Q: The target is a transglycosylase SLT domain-containing protein from the Bacteroidota/Chlorobiota group: MKKIIMLLYILAVTTQAGFCPNREKELIIVASEPIKPYQRLIYAVGMVESSLDTLAYNPVEKATGYFQVRPIRLKDFNDRTGKKYKLGDMYDYYKAEEVFLYYATLDLEKTAKAWNGSGYKTEKYWQKVKKYLQ

The starting nanobody, numbered sequentially like the target, is: QVQLQESGGGLVQPGGSLRLSCAASGSLSSFFFTGWYRQAPGKQRELVAAILNYGRTDYADSVKGRFTISRDNAKNTVYLQMNSLKPEDTAVYYCTASRLGRDLSYWGQGTQVTVSS

The predicted pose of the binder on its target:
């Protein structure tokens, strides 16, 4: 009885709760036209930044998680939003997604380039991301 | 589950104004995208205006400066103020709200806007 209820609860949580994009590849998600380009962009950026690894860490830049959030980006987000996220929170995909989407616009190229930000070669970055959008 | 109901459409002369309302049956604050699309006869549905995460707004070029999107979180209602209306703005206007992840998009049934002399 309790094991059966636990199994049904786990299935309901994993199918209804927000989840990592890696899990989305294992689940069929029907997305509407309004959000489909952002779902594709999130996948593409994740491929370029971390190979979809929510636990990725680059110790040289301290870039953390699925989106490889850097400390200066997180500080800017916290300053603008009043949030108090720490770098270690960027391993939580949903917190990292919140940071990424804060900077999103309706222009996907501008969104991707702005995520690369003060990077040295935003056009090369965009070309990498664009390969995964198609 | 959230249900969306549009209102405020109608017939208006060129240069006139209308305010569309989209009442939601639940909170809109957790949605990444809240916005308005329109579809004219024989045309594809197109984005008109959106409220993105943290209240950032954006507009199709064809309506910039004429249309304003807003949200009243206390009333769970999204508005589209349409000024300086043109015959080209004639369409069915649809309210939508979207999350990323398991929760998909929600759509209203649409409201007709007709701009004619």

A: Every structure and outcome here is computed, not measured.

Q: With Tyr59Val in CDR2 and Gly101Arg in CDR3, does the binder hold the target more firmly?

A: Yes, it is predicted to, and this becomes the template. Gly101 only grazes target Gln39, whereas arginine lies against target Tyr94 and forms a salt bridge with Glu97. Either residue at 59 just brushes target Leu106. The charge pair may help, but the edits come together.

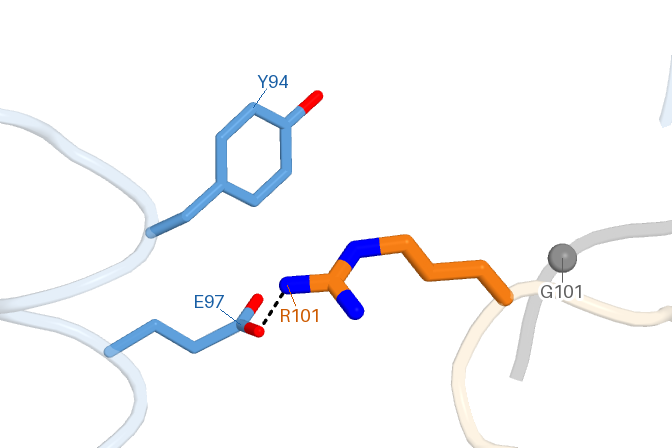
Gly101Arg by target Tyr94 and Glu97, with old side chains gray, new ones orange and target residues blue. In every panel, a dashed line is a polar contact in that particular model; the text goes by what most predictions agree on, which may be fewer bonds.

Q: Would Leu52Asp and Tyr54Asn in CDR2 hurt binding?

A: Yes, they are predicted to hurt badly, leaving no reliable pose. Leu52 rests on target Thr105, while Tyr54 fits against target Phe77, Thr81, Glu98 and Tyr102 and hydrogen-bonds to Glu98. Small polar replacements probably cannot cover that surface.

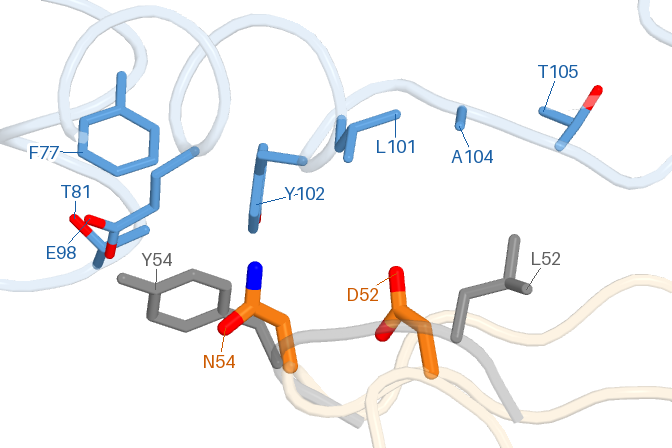
Leu52Asp and Tyr54Asn near target Phe77, Glu98, Tyr102 and Thr105.

Q: Would skipping Arg56Met in CDR2 mean missing a better binder?

A: No, predicted binding collapses, with no dependable placement. Arg56 hydrogen-bonds to the target backbone at Tyr102 and Ala104 and leans on Tyr102 and Tyr103. Methionine's side chain cannot donate those bonds.

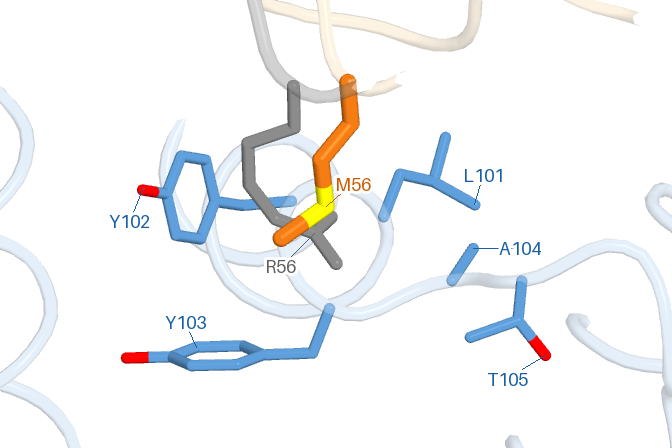
Arg56Met near target Tyr102, Tyr103 and Ala104.

Q: With Ser98Asn and Arg101Lys in CDR3, is the binder less sticky?

A: Yes, far less in the prediction, and its position is uncertain. Ser98 sits against target Ile35, where asparagine may be too bulky. Lysine keeps the charge for target Glu97 but lacks arginine's flat tip. Either edit could be responsible.

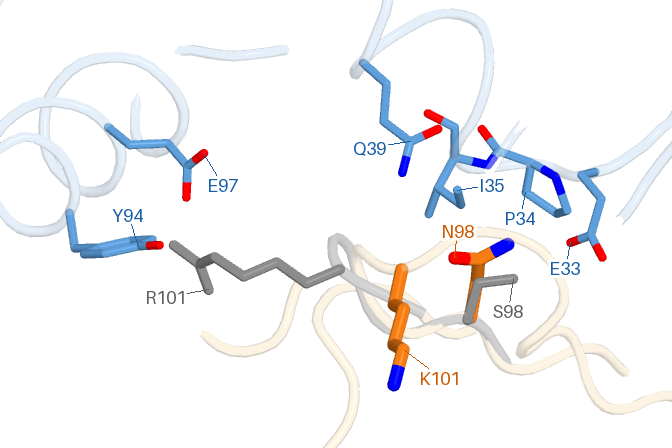
Ser98Asn and Arg101Lys near target Ile35, Tyr94 and Glu97.

Q: Does Phe32Leu in CDR1 give a firmer hold?

A: No, the predicted hold is much weaker, without a trustworthy pose. Phe32 nestles against target Ile35, Tyr38 and Leu101. Leucine is also hydrophobic, so the ring's size or shape seems to matter.

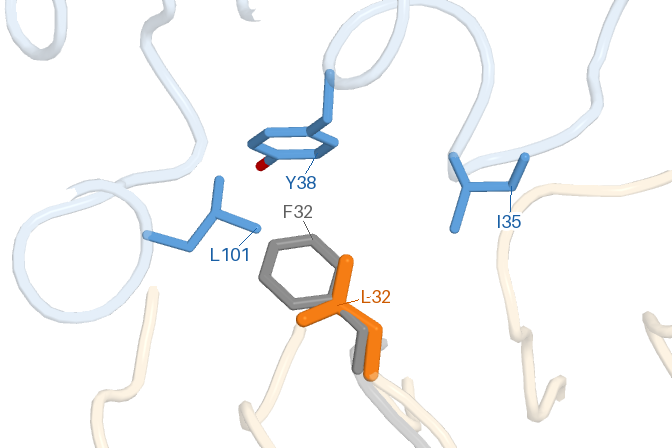
Phe32Leu near target Ile35, Tyr38 and Leu101.

Q: Would Leu52Gly with Tyr54Leu harm binding?

A: Yes, severe harm is predicted, and no convincing complex emerges. Glycine leaves no side chain for target Thr105, and leucine offers neither a ring for target Phe77 and Tyr102 nor a hydroxyl for Glu98.

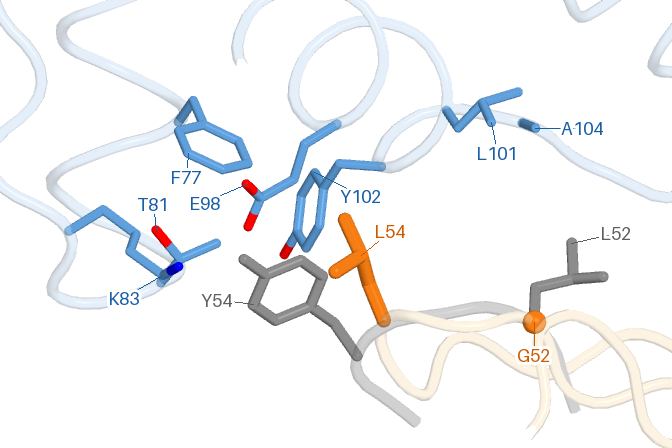
Leu52Gly and Tyr54Leu near target Phe77, Glu98 and Tyr102.

Q: If I pass over Phe33Leu in CDR1, do I miss a better binder?

A: Yes, predicted binding is far better, making this the template. Phe33 touches target Pro34 and Tyr38; leucine keeps only Pro34. Binder Arg56 trades its contact with target Tyr103 for a hydrogen bond to the Leu101 backbone, and binder Ser105 settles against Pro34. The smaller side chain may let its surroundings fit better.

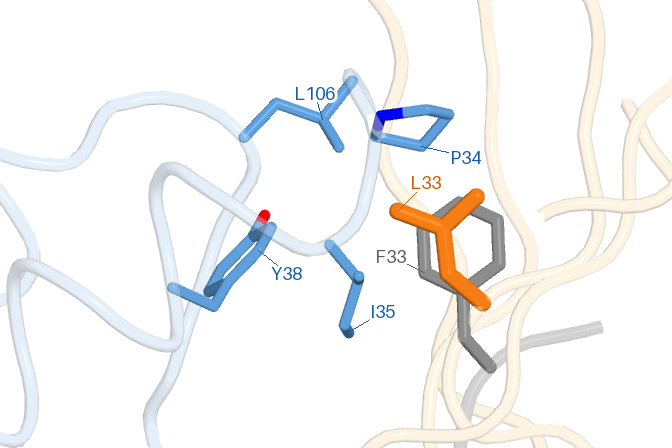
Phe33Leu near target Pro34 and Tyr38.

Q: Do Asn53Leu and Val59Tyr in CDR2 make the binder less sticky?

A: Yes, it is predicted to be less sticky. Asn53 only skims target Glu98, Leu101 and Tyr102. Leucine presses on the latter two, but binder Arg56 loses its bond to Leu101, and binder Lys64 nears the like-charged target Lys110. Position 59 still hardly meets the target.

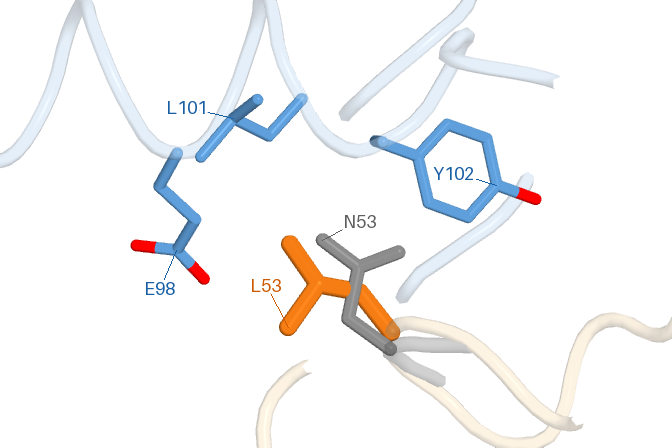
Asn53Leu near target Glu98, Leu101 and Tyr102.

Q: With Leu52Asn and Ser98Ala, is the grip firmer?

A: No, the modelled grip is weaker, in a different pose. Position 52 swaps contact with target Thr105 for a hydrogen bond to the Tyr102 backbone. Ser98 grazes target Pro34 and Ile35, while alanine grazes Leu106. Evidently a new hydrogen bond guarantees nothing.

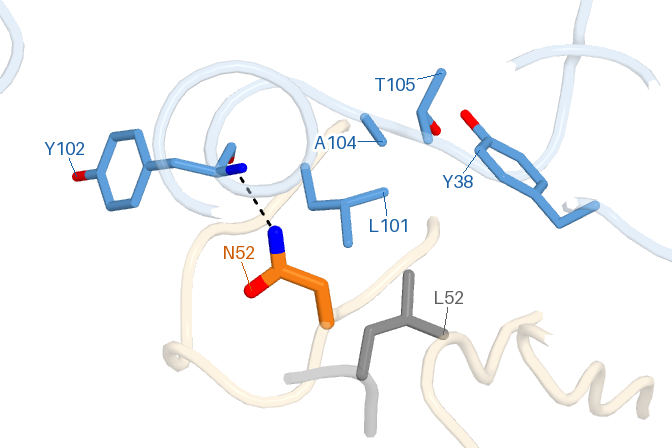
Leu52Asn near target Tyr102 and Thr105.

Q: Would Asn53Phe hurt?

A: Yes, it is predicted to. The ring turns light touches on target Glu98, Leu101 and Tyr102 into close packing. However, binder Arg56 again loses its Leu101 bond, and binder Lys64 approaches target Lys110. Those costs may outweigh the added contact.

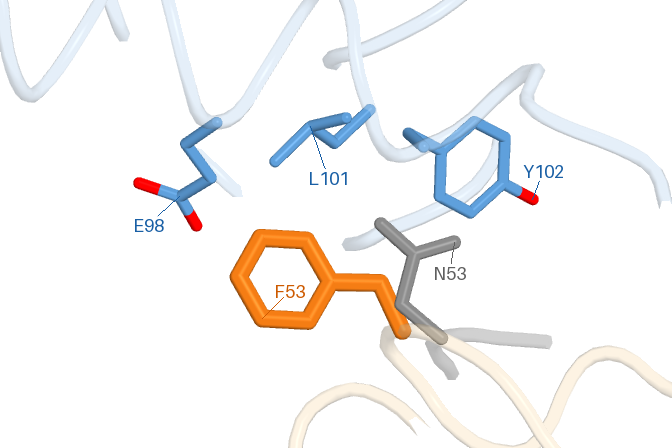
Asn53Phe near target Glu98, Leu101 and Tyr102.

Q: Would dropping Leu52Glu with Tyr54Phe lose a better binder?

A: No, predicted binding falls sharply, with no settled pose. Phenylalanine keeps the ring but lacks the hydroxyl for target Glu98, and glutamate puts a charge where leucine meets target Thr105. The two effects cannot be separated.

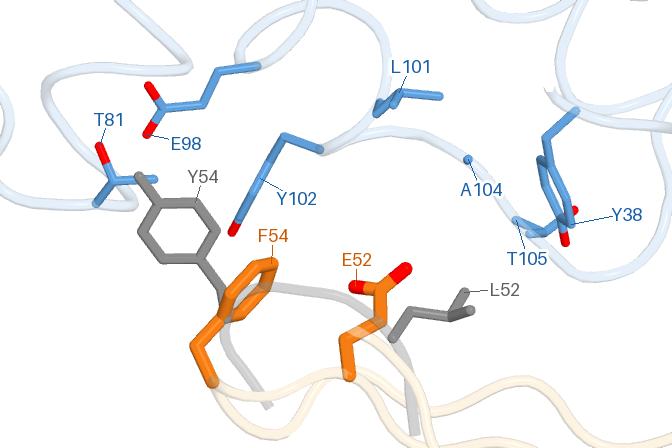
Leu52Glu and Tyr54Phe near target Glu98, Tyr102 and Thr105.

Q: Is the binder less sticky with Leu33Glu and Arg101Gly?

A: Yes, much less by prediction, and it cannot be placed reliably. Glutamate is probably a poor partner for the target's nonpolar Pro34, while glycine cannot supply arginine's contacts with target Tyr94 and Glu97.

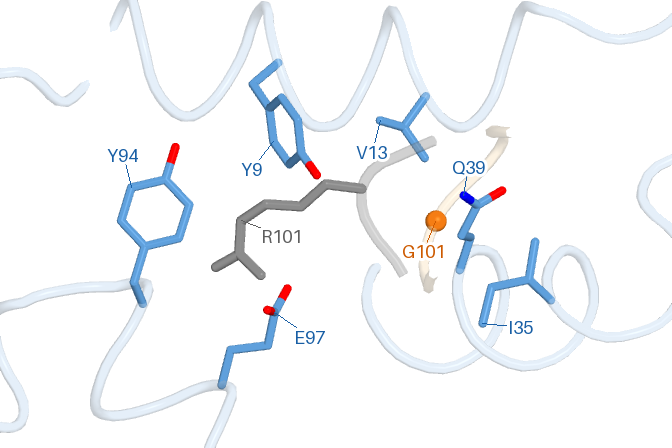
Arg101Gly near target Tyr94 and Glu97.

Q: Does Asn53Leu alone strengthen the hold?

A: No, the predicted hold is about the same, so the template stays. The pose shifts, and leucine's packing against target Leu101 and Tyr102 may offset binder Arg56's lost bond to Leu101. This implicates Val59Tyr in the earlier decline, though position 59's faint contact doesn't explain why.

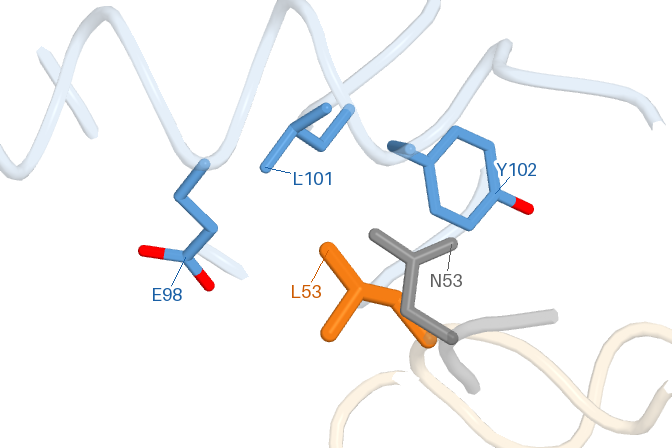
Asn53Leu near target Glu98, Leu101 and Tyr102.

Q: Would Ser30Gly in CDR1 impair binding?

A: No, no real effect is expected, and it is not carried forward. Neither residue touches the target consistently, although binder Trp107 picks up a contact with target Val30.

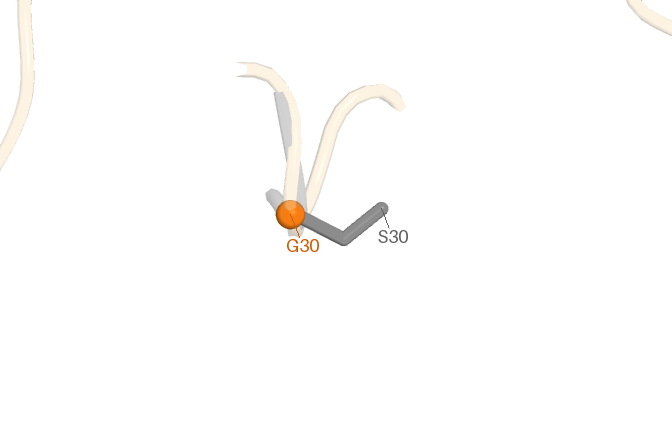
Ser30Gly, with no target residue close enough to draw.

Q: If I leave out Arg101Met with Leu104Ala in CDR3, am I missing a better binder?

A: No, predicted binding is far worse, and the pose shifts. Uncharged methionine only brushes target Gln39, Tyr94 and Glu97, losing the salt bridge. That is a plausible cause, since position 104 makes no lasting target contact either way, but the edits are not separated.

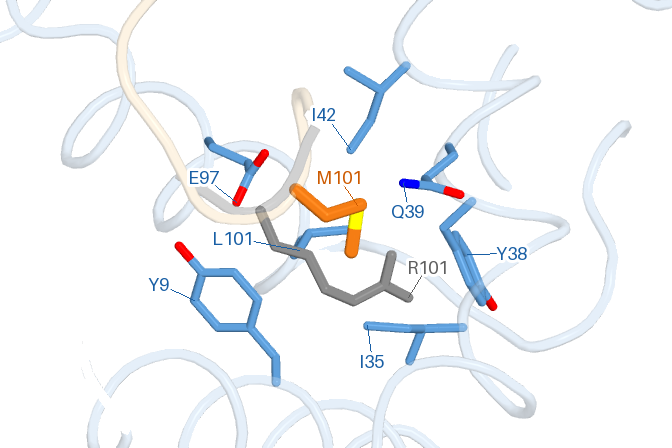
Arg101Met near target Gln39 and Glu97.

Q: Do Asn53Met and Arg56Ala reduce stickiness?

A: Yes, the prediction is less sticky. Methionine finds no stable contact, and alanine merely skims target Ala104, Thr105 and Leu106, without arginine's backbone bonds. As the pose shifts, binder Tyr54 leaves target Phe77 and Thr81, suggesting that Arg56 helps position CDR2.

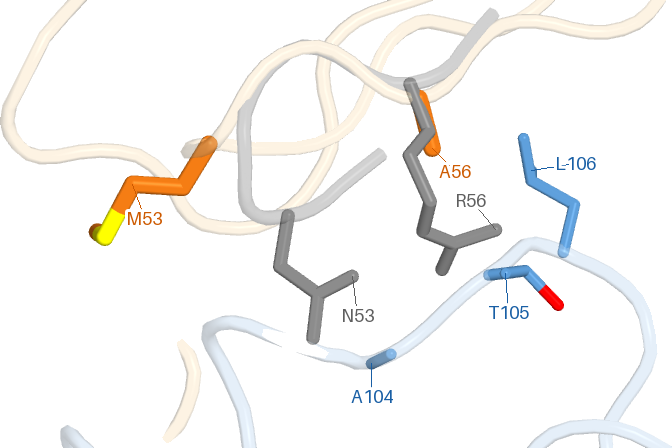
Asn53Met and Arg56Ala near target Ala104, Thr105 and Leu106.

Q: With Asn53Leu plus Leu100Met in CDR3, does the binder hold on more firmly?

A: Yes, it is predicted to, and this becomes the template. Like Leu100, methionine contacts target Ile35 and Leu101 and hydrogen-bonds through its backbone to Gln39, but it exchanges Glu97 for hydrophobic Ile42. Leu53 again meets target Leu101 and Tyr102, while binder Arg56 loses its Leu101 bond. Since Asn53Leu alone changes little, the longer, flexible methionine probably helps, perhaps only in this pairing.

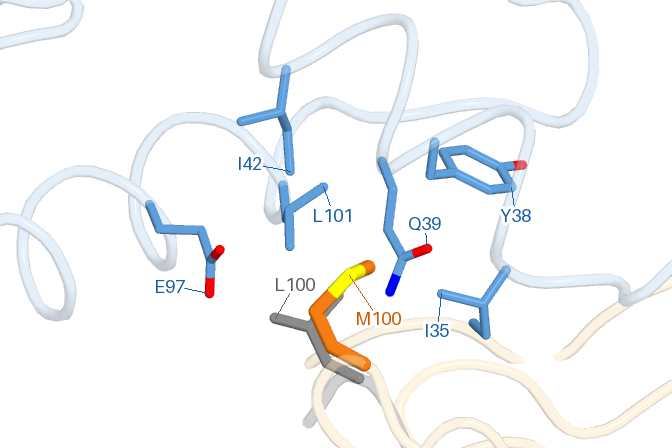
Leu100Met near target Ile35, Ile42 and Leu101.

Q: Which design is best overall?

A: That template, carrying Phe33Leu, Asn53Leu, Tyr59Val, Leu100Met and Gly101Arg. It has a confidently modelled interface and is predicted to bind far better than the start: QVQLQESGGGLVQPGGSLRLSCAASGSLSSFFLTGWYRQAPGKQRELVAAILLYGRTDVADSVKGRFTISRDNAKNTVYLQMNSLKPEDTAVYYCTASRMRRDLSYWGQGTQVTVSS

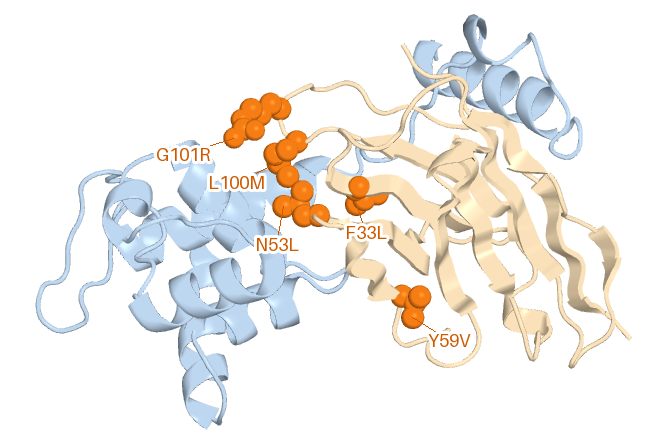
The final complex, with the target pale blue, the binder pale orange and changed side chains as orange spheres.

Q: What does this target want from a binder?

A: The predictions favor well-fitted hydrophobic side chains: binder Phe32 against target Ile35, Tyr38 and Leu101, Met100 reaching target Ile42, and leucine rather than phenylalanine at 33 against target Pro34. They also favor arginines, at binder 56 for the target backbone at Tyr102 and Ala104, and at binder 101 for target Tyr94 and Glu97. Binder Leu52 and Tyr54 appear worth keeping for target Thr105 and the patch around Glu98, though neither is edited alone.

Avoid shrinking binder Phe32, replacing either arginine, or putting a ring at 53. On evidence from paired edits only, also avoid acids at binder 33 and 52 and tyrosine at 59. More contact does not by itself mean better predicted binding.